Interviewer: The target is a cyclophilin-like domain-containing protein from Ructibacterium gallinarum, with this sequence: MKETNDSDNIVKITVNGHTFTAVLYDNDTAKAFKAMLPMTITMNELNRNEKYYYFDSSFPTDSTRPGTMKEGDLMLYGSSCLVLFYETFQSSYNYTKIGYIDDTAGLKNALGSGNVTVTYE

The starting design is a 69-residue minibinder: MNIFDEMMRELKKIRDPEILKAAAELFLKFLKKVLASIDKDSPEYREFRQELFEFQRMAEQLANERAAQ

How does it sit?

Designer: Every structure and outcome here is computed, and nothing is measured. The binder lays its third helix across the target's strands and loops. Its Phe53 rests among the target's Leu46, Tyr52, Tyr54, Tyr77, Cys81 and Val83, while its Gln50 and Glu54 hydrogen-bond to the target's Tyr52. Further along, binder Arg57 forms a salt bridge with target Glu50, and binder Glu60 hydrogen-bonds to Ser91 and Ser92 in a target loop. This is our parent sequence until a design improves on it.

Interviewer: Does the binder edit F53L make binding tighter or looser?

Designer: Far looser, by prediction. No reliable pose emerges. Leucine is still hydrophobic, but it is smaller and has no ring, so it probably cannot fill the tyrosine-lined pocket that phenylalanine occupies.

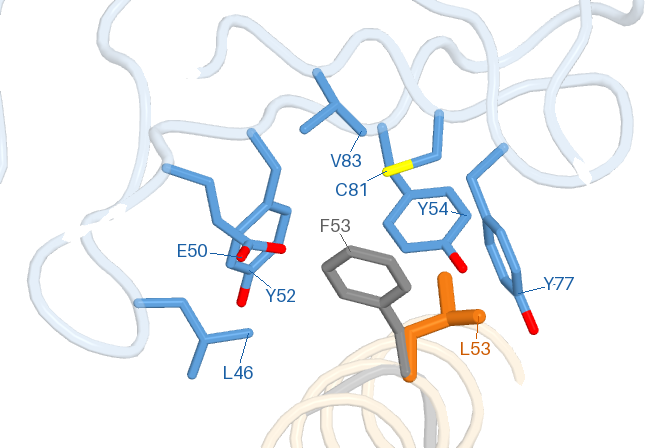
F53L is overlaid on the parent's pose near target Leu46, Tyr52, Tyr54 and Tyr77, with the old side chain gray, the new one orange and target residues blue. Here and below, any dashes link polar atoms that lie close in one sampled model; a bond that most other predictions lack is treated as absent in the text.

Interviewer: Is L28R+R46Q+M58V an upgrade or a downgrade?

Designer: A predicted downgrade, with an uncertain pose. In the parent, binder Leu28, on the second helix, only grazes target Tyr93, and Arg46 only grazes target Asp56. Met58 lies against the target's Leu46. Valine is shorter and less suited to a helix, but any of these edits could be responsible.

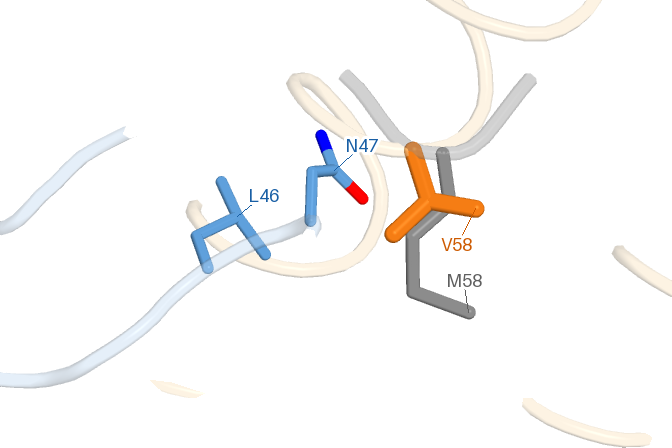
M58V is shown with target Leu46 and Asn47.

Interviewer: Characterise the effect of Q50R+F53Q+Q56N.

Designer: Very unfavourable: the model cannot place the binder with confidence. A polar amide replaces the pocket ring, and the glutamines that hydrogen-bond to target Tyr52 and Tyr77 change too. Losing the ring may be enough, given F53L.

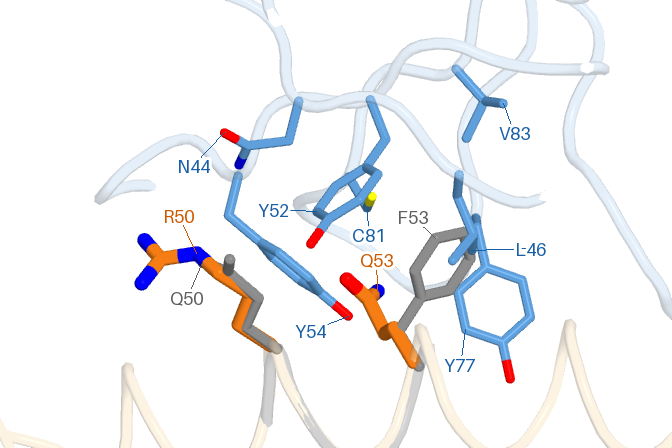
F53Q and Q50R are overlaid on the parent's pose near target Tyr52, Tyr54 and Tyr77.

Interviewer: Tighter or looser with Q50H+F53D+N64Q?

Designer: Much looser, the prediction says, and again without a dependable pose. Aspartate would put a charge in a largely hydrophobic pocket, which is usually costly. The other edits also put at risk the binder's hydrogen bonds to target Tyr52 and the backbone of target Gln90.

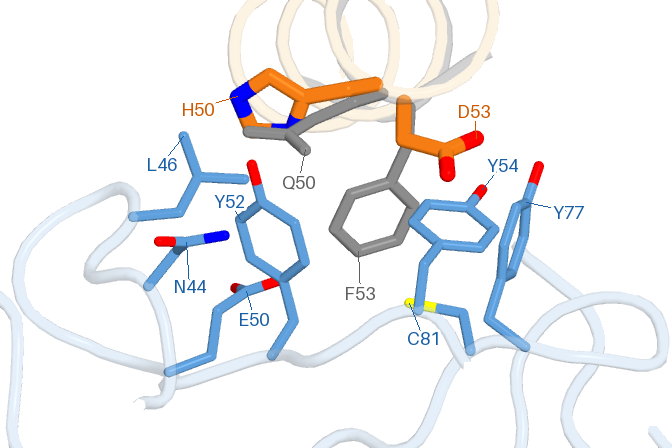
F53D and Q50H are overlaid on the parent's pose near target Leu46, Tyr52 and Tyr54.

Interviewer: Is R49Q a step up or down?

Designer: Neither; it is a sideways move in the prediction. Glutamine leans on the target's Tyr54 as arginine does, and binder Arg46 picks up a salt bridge to target Asp56. The charge at binder position 49 seems dispensable. The parent stays.

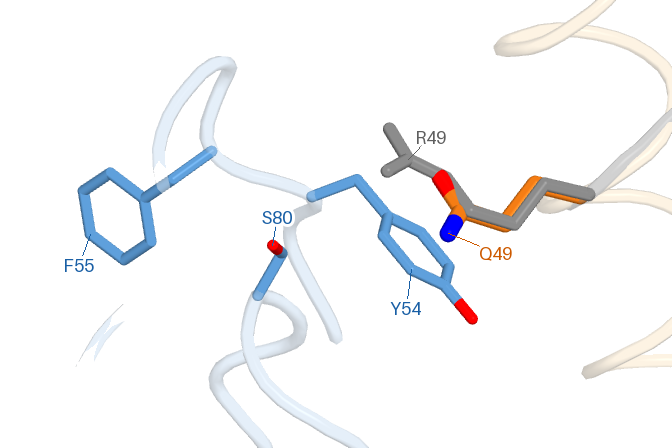
R49Q is shown with target Tyr54, Phe55 and Ser80.

Interviewer: What does R57L+E60I+N64D do to binding?

Designer: Predicted binding suffers badly, and no convincing pose remains. Leucine cannot reproduce Arg57's salt bridge to the target's Glu50, nor isoleucine the side-chain hydrogen bonds from Glu60 to the target's serines. This stretch probably needs polar partners, though the change at binder Asn64 may contribute.

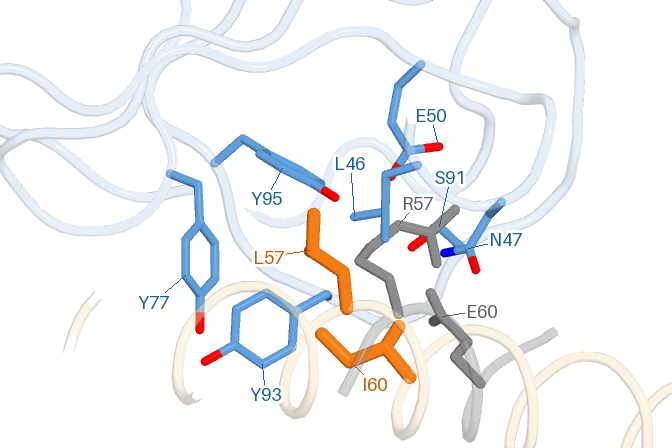
R57L and E60I are shown with target Glu50, Ser91, Tyr93 and Tyr95.

Interviewer: Does R49K+Q56G+N64R bind more tightly or more loosely?

Designer: Far more tightly, as modelled, so it becomes the parent sequence. Yet the edited residues make less contact. Lys49 just brushes target Tyr54, and Arg64 trades the hydrogen bond to target Gln90 for glancing contact there and at target Asn49. Gly56 gives up the bond to target Tyr77 and the packing on target Tyr93, but keeps a backbone hydrogen bond to the latter.

Binder Arg57 gains its own backbone hydrogen bond with Tyr93, while packing less on target Glu50. Perhaps removing a side chain lets the helix settle against that loop, but no edit is isolated.

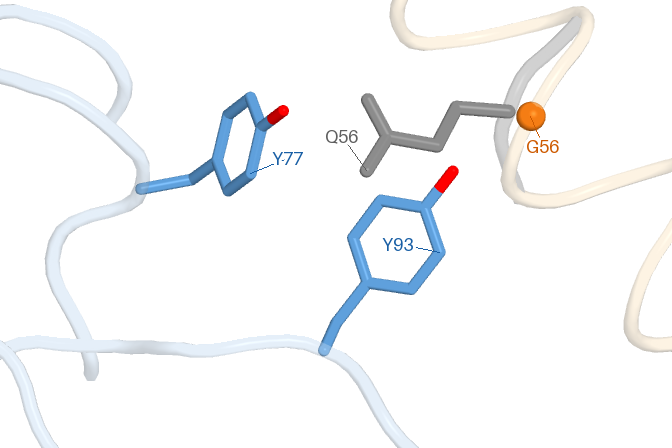
Q56G is shown with target Tyr77 and Tyr93.

Interviewer: Upgrade or downgrade for E54L+M58L+E60Q?

Designer: A large predicted downgrade, with no trustworthy pose. Leucine cannot keep binder Glu54's hydrogen bond to target Tyr52, Met58 is reshaped beside target Leu46, and Glu60 loses the charge it presents to the target's serines. Their shares of the loss are unclear.

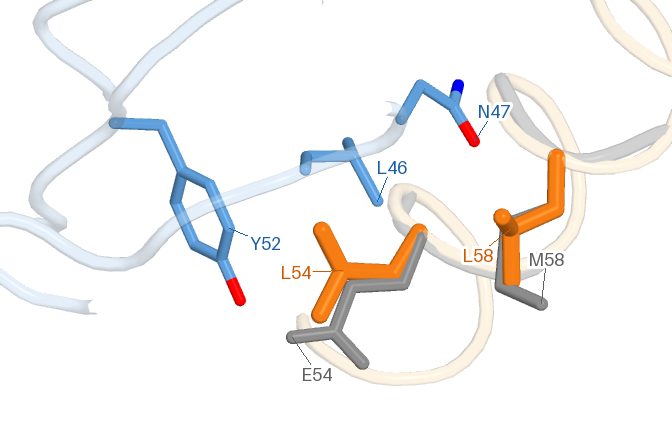
E54L and M58L are overlaid on the parent's pose near target Leu46, Asn47 and Tyr52.

Interviewer: How would you characterise Q61Y?

Designer: Strongly unfavourable in the model. Tyrosine still rests on the target's Asn47 but lacks the hydrogen bond that this parent's Gln61 makes to target Asn49. Binder Arg64 gains a bond to the backbone of target Gln90. That exchange hardly explains so large a drop.

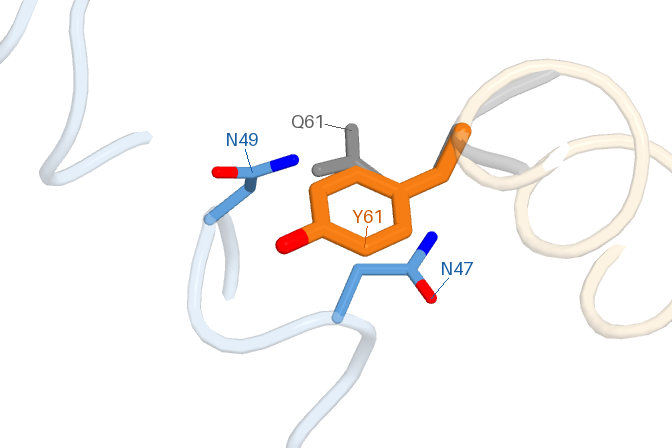
Q61Y is shown with target Asn47 and Asn49.

Interviewer: Is the grip tighter or looser with Q50E?

Designer: It is expected to be far looser, and the pose is unresolved. Binder Gln50 hydrogen-bonds to target Tyr52 and lies against both it and Tyr54. Glutamate is nearly the same shape, so charge is the suspect, perhaps because binder Glu54 sits just a helical turn away.

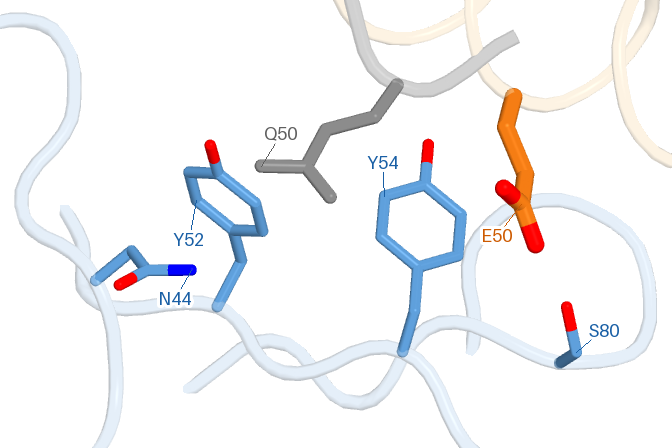
Q50E is shown with target Asn44, Tyr52, Tyr54 and Ser80.

Interviewer: Is Q50E+E54V+Q61Y an upgrade or a downgrade?

Designer: A predicted upgrade, and the new parent sequence, although two of these edits fare badly alone. On the binder, Glu50 now packs only on target Tyr54, Val54 lies against target Tyr52 without a hydrogen bond, and Tyr61 rests on target Asn47. Arg57 gains a hydrogen bond to target Tyr95, and Arg64 takes over its contact with target Phe89.

Valine may relieve repulsion between neighbouring glutamates while giving the tyrosine ring a nonpolar partner. E54V never appears alone, however, so the gain belongs to the combination.

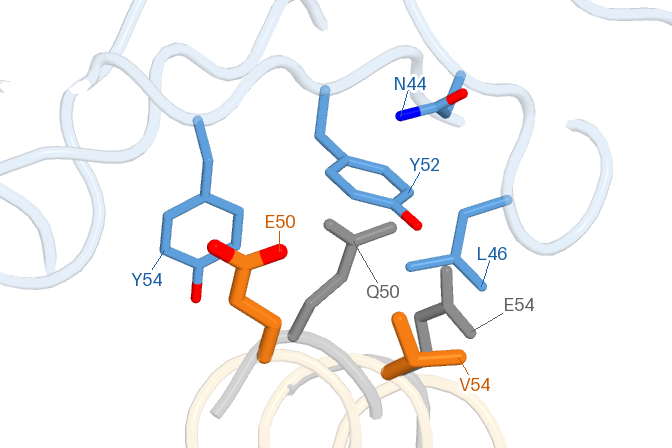
Q50E and E54V are shown with target Leu46, Tyr52 and Tyr54.

Interviewer: What is the effect of M58L?

Designer: Unfavourable: modelled binding weakens. In this parent, Met58 only skims the target's Leu46 and Asn47, whereas leucine packs against Leu46. The closer contact does not account for the loss.

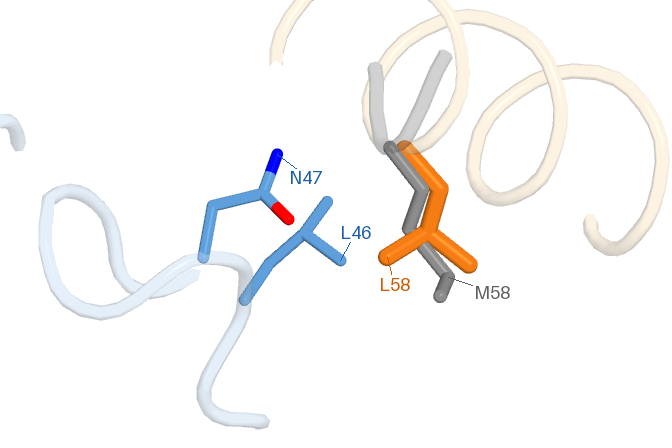
M58L is shown with target Leu46 and Asn47.

Interviewer: Tighter or looser for R46V+F53K+M58Y?

Designer: Much looser, by prediction, with no credible pose. Valine cannot keep binder Arg46's salt bridge to target Asp56, tyrosine adds bulk near target Leu46, and lysine brings a charge to the pocket. The last fits the other losses at Phe53, without being proven the cause.

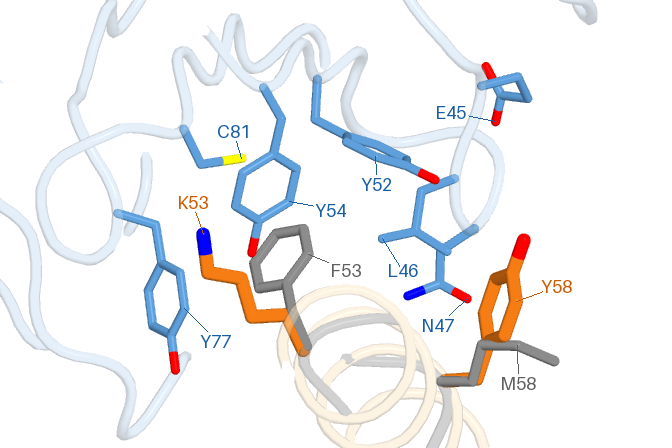
M58Y and F53K are overlaid on the parent's pose near target Leu46, Tyr52 and Tyr77.

Interviewer: Is K49D a gain or a loss?

Designer: Neither; predicted binding is about level, and the parent stays. Aspartate hydrogen-bonds to the target's Tyr54, which lysine scarcely reaches. Even a charge reversal is tolerated, suggesting that this edge position contributes little.

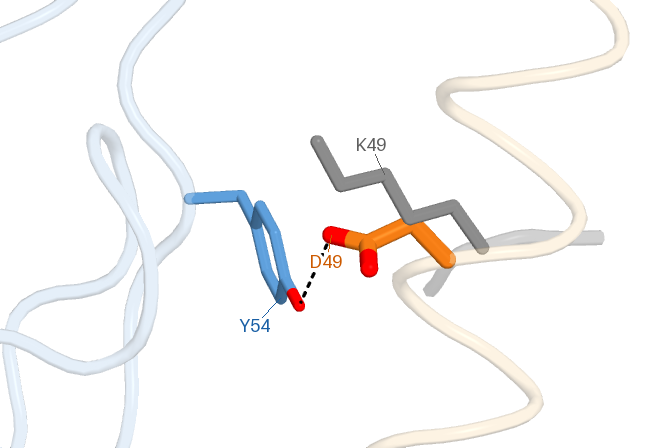
K49D is shown with target Tyr54.

Interviewer: Characterise M58R.

Designer: Favourable: computed binding improves, and this becomes the parent sequence. Arginine packs on target Leu46, and binder Glu50 now both touches and hydrogen-bonds to target Tyr52. Since leucine also reaches Leu46 without helping, the benefit may come from that restored bond, or from a long side chain whose charged tip can stay in water.

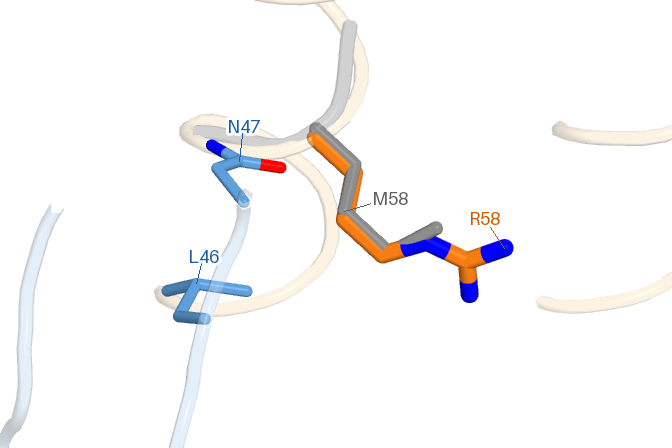
M58R is shown with target Leu46 and Asn47.

Interviewer: Does R57Y+E60W+R64M tighten or loosen binding?

Designer: It loosens predicted binding greatly, leaving the pose in doubt. Binder Arg57 pairs with target Glu50 and hydrogen-bonds to target Ser91 and Tyr95, while Glu60 holds the target's serines. Bulky rings probably cannot rebuild that network. Arg64, against target Phe89, changes too, so the blame is shared or uncertain.

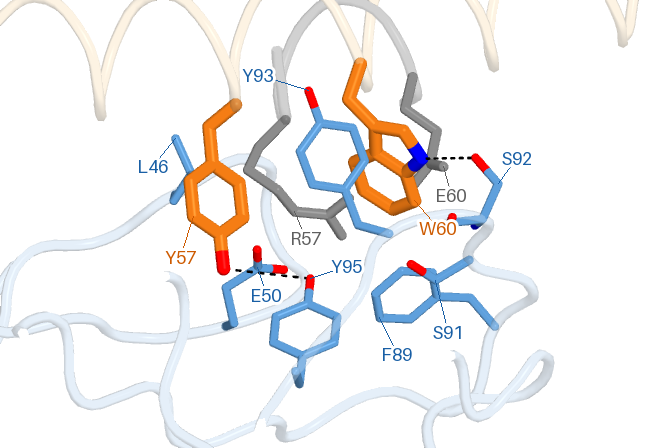
R57Y and E60W are shown with target Glu50, Ser91, Ser92 and Tyr95.

Interviewer: Upgrade or downgrade with E50A?

Designer: A downgrade, as modelled. Alanine still touches target Tyr54 but loses both the packing and the hydrogen bond at target Tyr52. In this parent, glutamate's reach and polar tip appear useful.

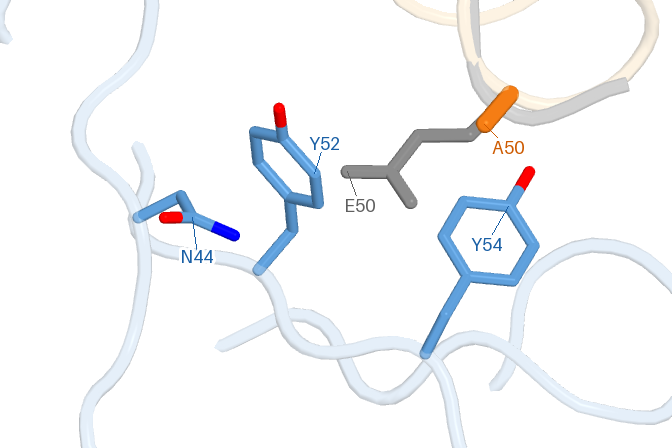
E50A is shown with target Asn44, Tyr52 and Tyr54.

Interviewer: How does K49S+E50M+E60D affect binding?

Designer: Unfavourably, in the prediction. Ser49 makes only slight contact with target Tyr54, as lysine does. Met50 keeps Tyr54 but loses target Tyr52. Asp60 stays against target Tyr93 yet loses the hydrogen bonds to Ser91 and Ser92, probably because it is one carbon shorter. Binder Arg57 also lets go of target Ser91. The losses at either tyrosine or serines could explain the decline.

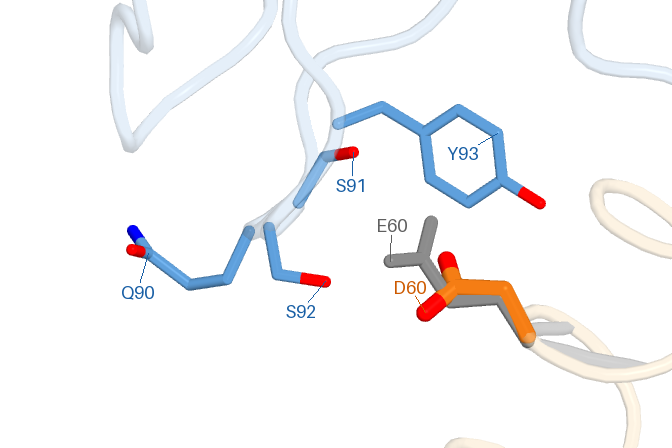
E60D is shown with target Gln90, Ser91, Ser92 and Tyr93.

Interviewer: Which design comes out best overall?

Designer: The one carrying R49K+Q50E+E54V+Q56G+M58R+Q61Y+N64R. It is predicted to bind far better than the start, with a confidently modelled interface.

Its sequence is: MNIFDEMMRELKKIRDPEILKAAAELFLKFLKKVLASIDKDSPEYREFKEELFVFGRRAEYLARERAAQ

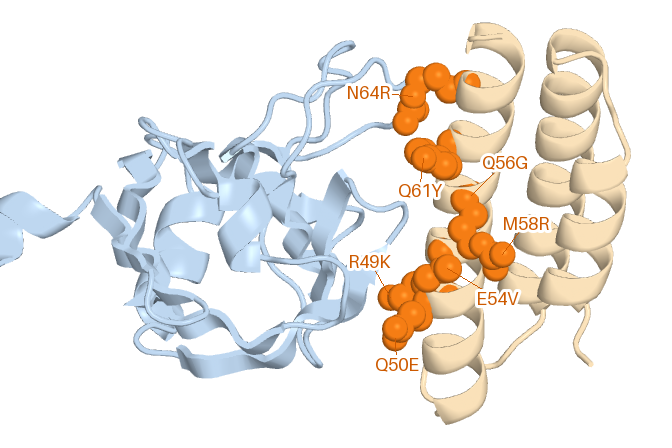
The final complex shows the target in pale blue, the binder in pale orange and side chains that differ from the start as orange spheres.

Interviewer: So what does this target want from a binder?

Designer: The predictions favor a helix with phenylalanine at position 53, filling the pocket around the target's Leu46, Tyr52, Tyr54 and Tyr77. They favor keeping binder Arg57 for the target's Glu50 and nearby loops, and Glu60 for its Ser91 and Ser92, though those two are only ever changed alongside other edits.

Around that core, they favor binder Glu50 paired with Val54 beside the target's Tyr52, and Arg58 against its Leu46. Binder Gly56 by target Tyr93, Tyr61 on target Asn47 and Arg64 on target Phe89 are supported only as parts of combinations. Binder position 49 tolerates varied polar residues.

They argue against replacing the pocket ring with smaller or charged side chains, putting hydrophobic residues at binder positions 57 and 60, or shortening the glutamates at 50 and 60. They also warn against adding Glu50 or Tyr61 alone while the binder still carries Glu54.